Q: The target is a DUF4232 domain-containing protein from Streptomyces.

Target sequence: MRRVCSKAQLTLAVGRMDIGAGNVHLPLVFTNKSTTTCTLTGYPGVSLLDSTGAVIGDPATRRGPTRSPVSLPPGGSASSSVHTLNEGMNDTPCRRTAARIRVYPPDSFDAMTVPARSFRVCGGVFEVETMQSGMGG

Starting binder: GKVMTAKEQQKAQERRFLALARRERRKVKKGDKALLKRMREAVLAQLHNPNDPTTKAILAILA

Co-folded model of the target and the binder:
């Protein structure tokens, strides 16, 4: 029996930003805070919001390797890596500063938000991978 | 086990979202345009490509 994790079952955290070779990877980590096992499969929806809540640019595109569904027991975590470029890697500038990152869990109509902090989308690259088990780090 | 391509996995997610949209549409109260708009926004944030036939079908359900 497969149950999709709902927003109510999840907490969202931003993992450690990983910068290397001109690439920036930011883990988005979902943890099952409920008492029942649920599943996350595929890609989350990820957008940038400004301080008024307006969307900045297009949402992340779906990229990266394919992965099996992730079953999350209570307290278990799954992550999706968000990918962009370091500022200055090509002629395309970074998007204007975001206040928050809006994230839809896969197969959900309900969004969660986290502060954007120092994360910027640059070089015209804004990609998100499928869910993988663990915290991405 | 079966190995899915990235394109096949994206299409599988689109089919799951189509089924979800049909199911959740039935629960939307008459005249609740704000909820339908939020649902359409969620679709575009996750599927991205408004020109894809499956995405168009989902958006039509949520019109």

A: Every structure and binding outcome here comes from prediction rather than measurement.

Q: The first round is E41→I/A42→Y, in the binder's second helix. E41 grazes target Y104, while A42 rests against target Y104 and F109. Is this a predicted upgrade or downgrade?

A: A large downgrade, with no reliable bound pose. Tyrosine may be too bulky for the space alanine fills, though the isoleucine could also be responsible. The starting design remains the parent, the best so far, on which each round builds.

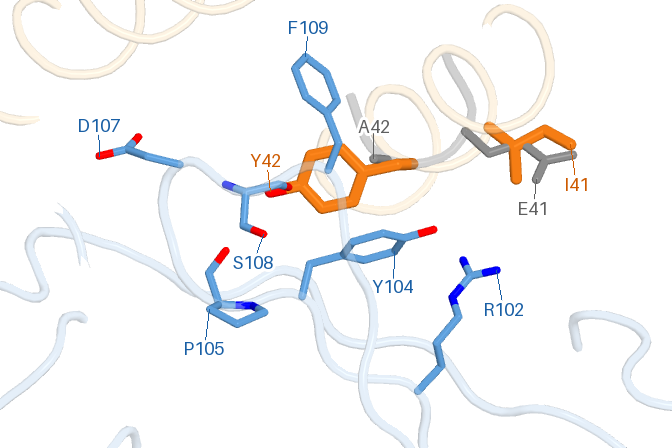
E41→I/A42→Y laid onto the parent's pose near target Y104 and F109, with old side chains gray, new ones orange and target residues blue. In every panel, a dashed line is a polar contact in that particular model; the description keeps to bonds found in a majority of the models.

Q: A6, in the first helix, only brushes target Y43, G64 and T66. What is the expected affinity change for A6→G?

A: None to speak of, so the parent stays. Glycine still brushes Y43, and the missing methyl group apparently contributed little.

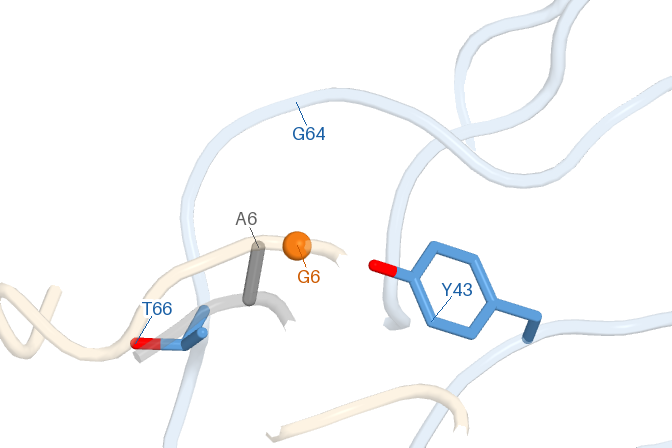
A6→G beside target Y43, G64 and T66.

Q: Q13, in the same helix, lies against target Y43 and hydrogen-bonds to its backbone. Would Q13→F make the binder better?

A: Probably not; it looks unchanged and is not kept. Phenylalanine lies against target R62 instead. Binder M4 and Q9 lose hydrogen bonds to the target's backbone, while Q9 gains one to Y43 and binder Q46 one to R62, so the changes may cancel.

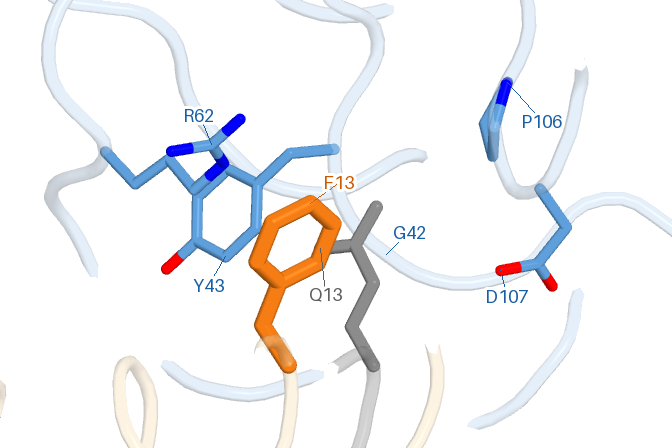
Q13→F with target Y43 and R62.

Q: In the second helix, M39 touches target F109. Q46 fits against target G45 and Y104 and hydrogen-bonds to the backbone of D107 and S108. How does M39→V/Q46→D fare in the predictions?

A: It is a large downgrade, without a dependable pose. Aspartate is shorter than glutamine and cannot donate those hydrogen bonds, a plausible cause, but valine may also fall short of F109.

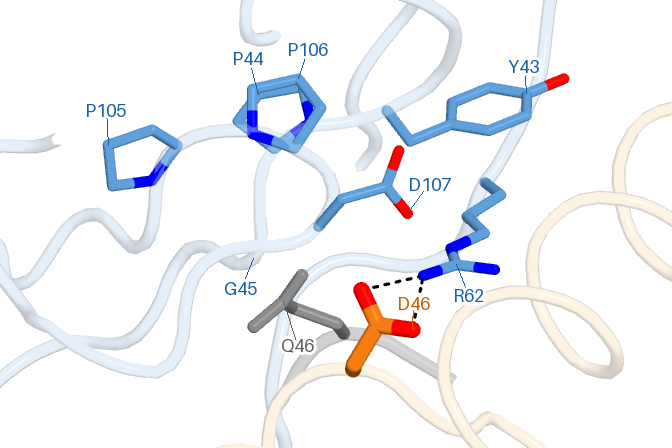
Q46→D near target G45, P106 and D107.

Q: Q13→A/H48→K alters the glutamine on target Y43 and a loop histidine resting on target P59 and T61. What happens to predicted affinity?

A: It falls sharply. Alanine makes no lasting contact, and lysine lies against target R62, close to the similarly charged R63. Binder Q10 also loses its packing on Y43 and R62. Lost packing and charge repulsion could both contribute.

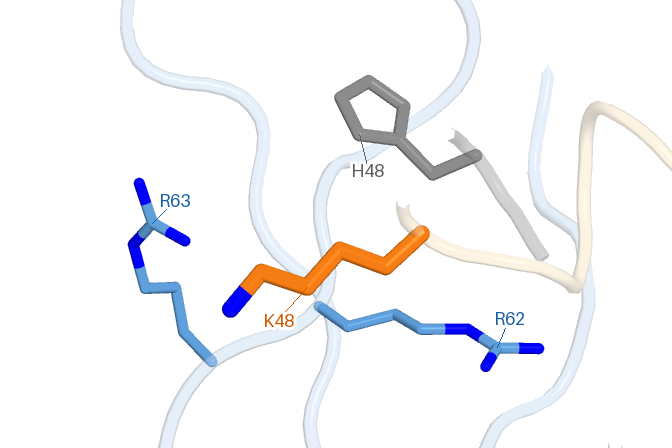
H48→K by target R62 and R63, with the old binder laid onto the new pose.

Q: M4, in the opening loop, hydrogen-bonds through its backbone to target T66, and H48 rests on target P59 and T61. Would M4→L/H48→G improve the binder?

A: Probably not; it looks about the same, and the parent stands. Leucine keeps the bond, which needs no particular side chain. Glycine gives up the histidine's contacts, suggesting that they are dispensable here.

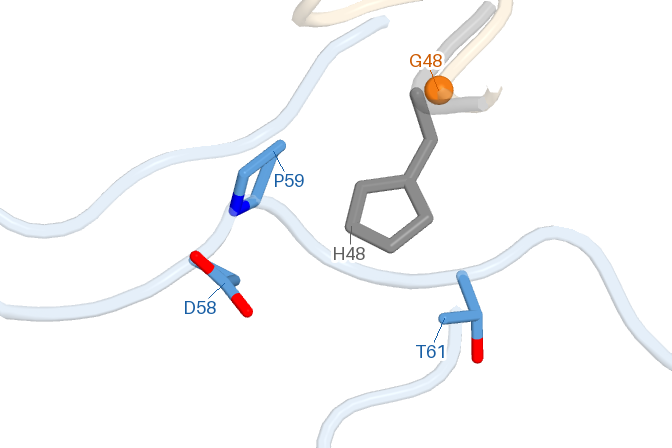
H48→G near target P59 and T61.

Q: A45, in the second helix, sits against target Y104. Is A45→Q a predicted upgrade or downgrade?

A: A downgrade. Glutamine keeps Y104, reaches target P59 and hydrogen-bonds to target S47, yet binder Q10 and Q13 lose their packing on target Y43. The longer side chain may shift the binder at the first helix's expense.

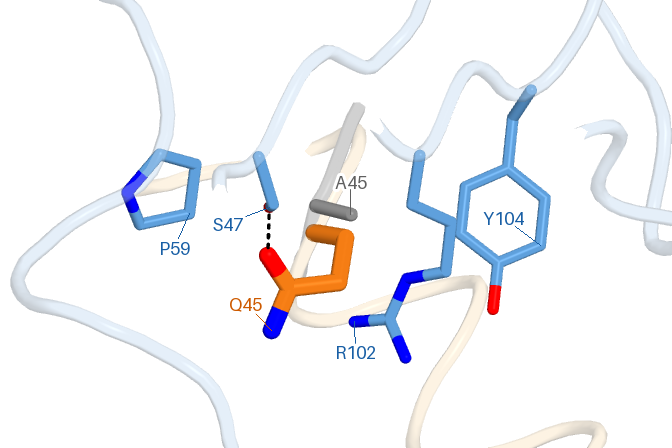
A45→Q among target S47, P59 and Y104.

Q: E41 grazes target Y104, and H48 lies on target P59 and T61. What is the expected affinity change for E41→R/H48→K?

A: A decrease. Arginine brings positive charge near target R102, and lysine touches target D58 and T61. Binder Q46 and L47 lose hydrogen bonds to target D107 and R62, respectively. Repulsion is plausible, but neither replacement is tested alone.

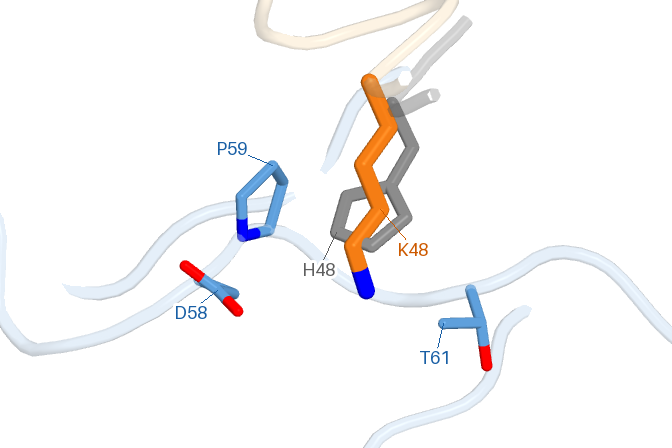
H48→K with target D58, P59 and T61.

Q: Back to A6, with its light touch on target Y43, G64 and T66. Would A6→R make the binder better?

A: Probably, yes, and this variant becomes the parent. Arginine lies along target R63 and hydrogen-bonds to the backbone of G64. That added reach seems to outweigh having like charges close together.

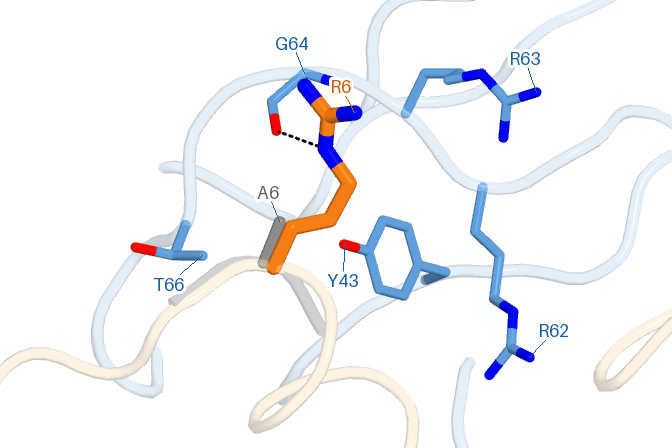
A6→R beside target R63 and G64.

Q: V3, in the opening loop, skims target T66. Q9, in the first helix, touches target T66 and T130 and hydrogen-bonds to the backbone of R67. Which way does V3→E/Q9→E move the prediction?

A: It is a downgrade. E3 finds no stable contact, E9 touches only target Y43, and binder M4 loses its bond to T66. Glutamate lacks glutamine's hydrogen-bond donor, which may loosen this end, although E3 could share the blame.

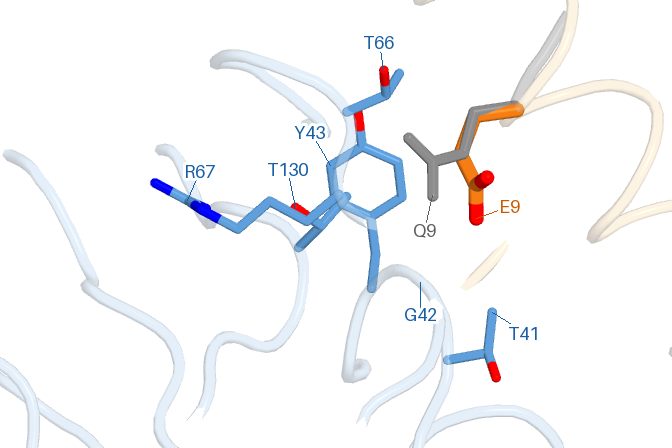
Q9→E near target Y43, T66, R67 and T130.

Q: R6 contacts target R63 and G64, and Q9 contacts target T66, R67 and T130. What affinity change is expected from R6→E/Q9→L?

A: None to speak of, so R6 and Q9 stay. Glutamate forms a salt bridge with R63, and leucine nestles against target Y43, T66 and T130. These gains may offset the lost hydrogen bonds to G64 and R67.

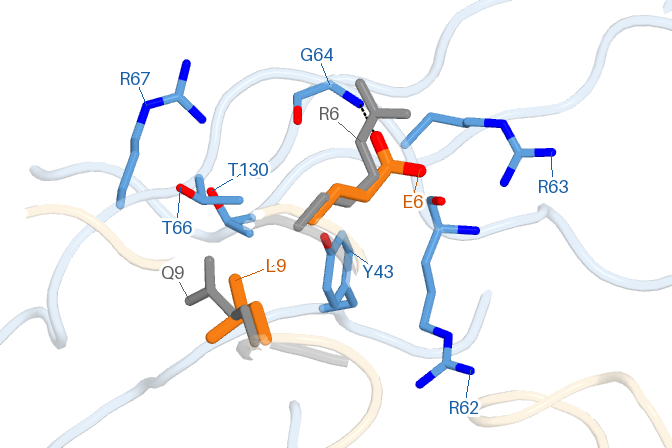
R6→E/Q9→L with target Y43, R63, T66 and T130.

Q: Q9 has those same partners, while Q13 now hydrogen-bonds to target R62 as well as Y43. Would Q9→E/Q13→T help?

A: Probably not; it looks worse. E9 keeps only T66, and threonine touches R62 without either of Q13's hydrogen bonds. Binder Q10 also loses packing on Y43 and R62, so these glutamines may support one another. Both variants with E9 fare worse, though each has another replacement.

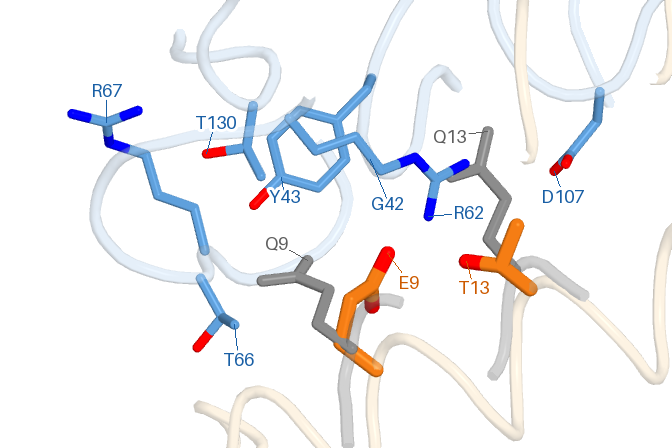
Q9→E/Q13→T near target Y43, R62 and T66.

Q: In the first helix, R15 has no lasting target contact and L20 leans on target F109. Is R15→E/L20→K a predicted upgrade or downgrade?

A: An upgrade, and both replacements enter the parent. Lysine keeps F109 and reaches target D107, while binder Q46 gains a backbone hydrogen bond to target R62. A long carbon chain with a positive tip may suit an aromatic ring beside an acid. E15 makes no steady contact but could help indirectly.

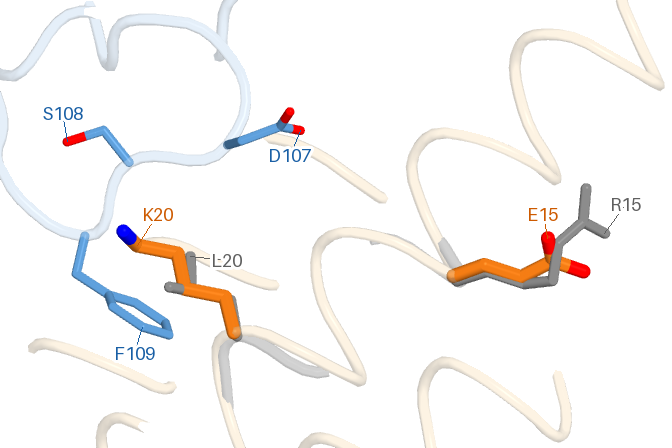
R15→E/L20→K with target D107, S108 and F109.

Q: In this parent, H48 lies along target P59 through R62 and hydrogen-bonds to the backbone of A60. What is the expected affinity change for H48→Q?

A: A decrease. Glutamine hydrogen-bonds to the backbone of A60 and R62 but leaves P59. Farther away, binder R6 loses target R63 and binder Q9 its bond to target R67. Since glycine was tolerated earlier, a shift in the binder's seating seems likelier than a need for histidine.

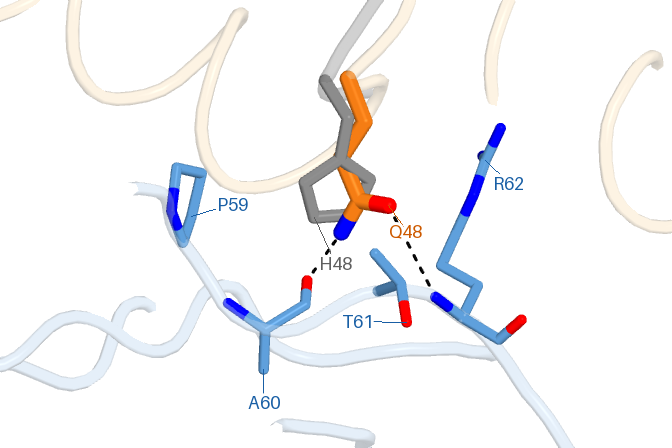
H48→Q along target P59, A60, T61 and R62.

Q: E14, in the first helix, forms a salt bridge with target R62, and K20 touches target D107 and F109. Would E14→R/K20→Q make the binder better?

A: Probably not; it looks worse. Arginine puts a like charge beside R62, and glutamine keeps F109 but loses D107. Both remove a favorable charge pairing, so either could explain the decline.

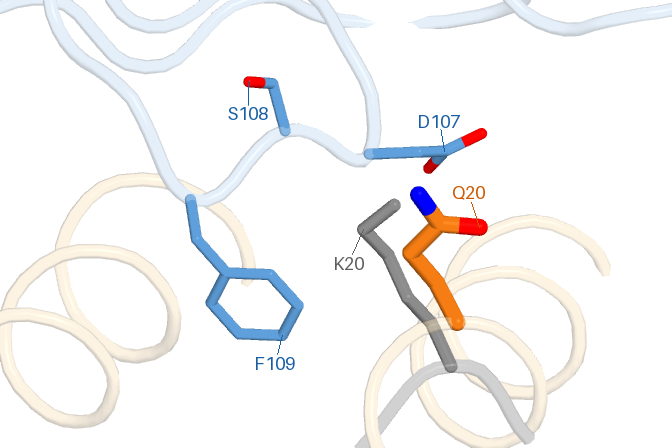
K20→Q near target D107 and F109.

Q: R38, in the second helix, hardly reaches target Y104. Q46 contacts target G45, R62, Y104, D107 and S108. Is R38→D/Q46→K predicted to be a step up or down?

A: A long step down, with no trustworthy pose. Lysine probably cannot reproduce the fit and hydrogen bonding of the glutamine amide, though the charge reversal at 38 may matter too.

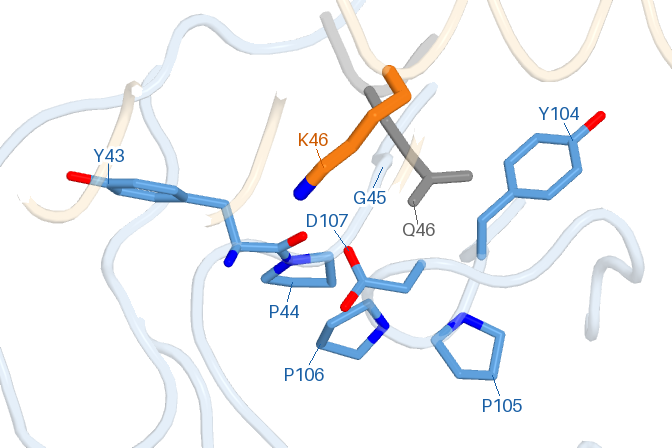
Q46→K laid onto the parent's pose near target G45, Y104 and D107.

Q: M4 bonds through its backbone to target T66, and F17, in the first helix, presses on target D107 and F109. What is the expected affinity change for M4→L/F17→K?

A: A large decrease, and no convincing pose emerges. Leucine at 4 was tolerated in an earlier pair, so suspicion falls on lysine, whose charge may be costly in a spot suited to nonpolar packing.

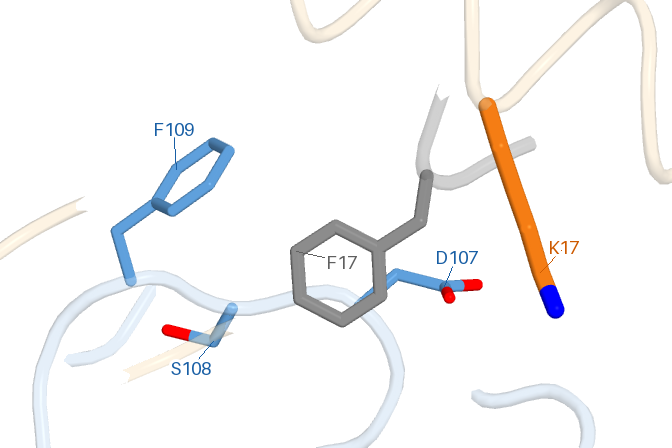
F17→K near target D107, S108 and F109.

Q: K2, in the opening loop, makes no steady target contact, while F17 has D107 and F109 as its target partners. Would K2→P/F17→M improve the binder?

A: Probably, yes, and this becomes the parent. Methionine keeps both partners, proline stays clear of the target, and binder L62 loses touch with F109. The contacts do not explain the gain. A flexible nonpolar side chain might fit better, or proline might steady the loop.

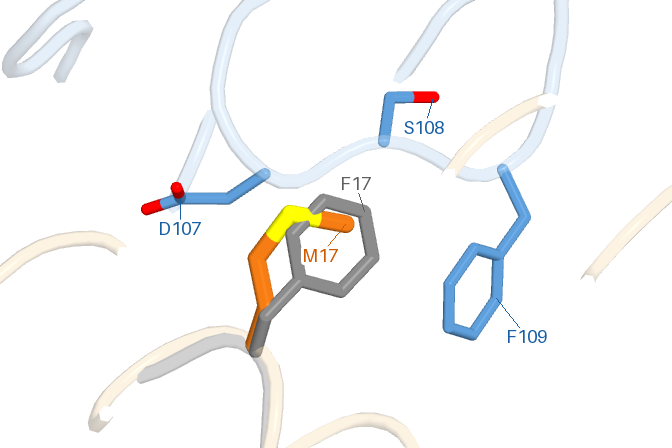
F17→M beside target D107 and F109.

Q: Q13 hydrogen-bonds to target Y43 and R62, and Q46 sits against target G45 and Y104, bonding to R62, D107 and S108. Is Q13→M/Q46→Y a predicted upgrade or downgrade?

A: A large downgrade, again without a reliable pose. Position 13 earlier tolerated phenylalanine, so tyrosine crowding the site at 46 is the likelier cause, though it is not tested alone.

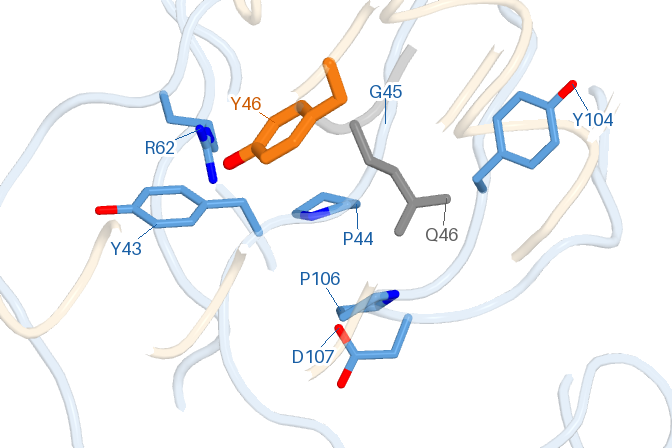
Q46→Y laid onto the parent's pose near target G45, Y104 and D107.

Q: Which design comes out best overall?

A: The one carrying K2→P/A6→R/R15→E/F17→M/L20→K. It is predicted to bind far better than the start, with a confidently modelled interface.

Its sequence is: GPVMTRKEQQKAQEERMLAKARRERRKVKKGDKALLKRMREAVLAQLHNPNDPTTKAILAILA

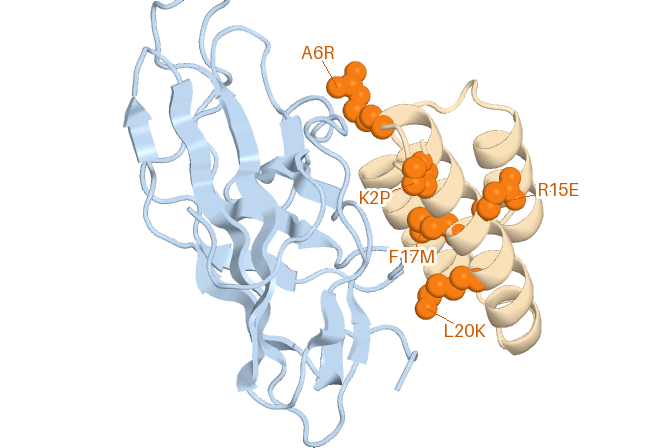
The final complex, with the target pale blue, the binder pale orange and side chains that differ from the start as orange spheres.

Q: What does this target want from a binder?

A: The predictions favor a first helix with glutamines at 9, 10 and 13 along target Y43, R62 and T66, a long polar side chain at 6 reaching target R63, and complementary charges: binder E14 against target R62 and binder R16 against target D107. Around target F109, they favor nonpolar side chains at 17 and 39, with lysine at 20 also reaching D107.

In the second helix, they favor small residues at 42 and 45 against target Y104, and glutamine at 46 bonding to the backbone of target D107 and S108. Every variant replacing Q46 loses its reliable pose, although each carries another change.

The predictions discourage bulk at 42 and 45, glutamate at 9, small residues at 13, arginine at 14 or 41, lysine at 17, and lysine or glutamine at 48. Most of these lessons come from paired replacements, so they remain inferences.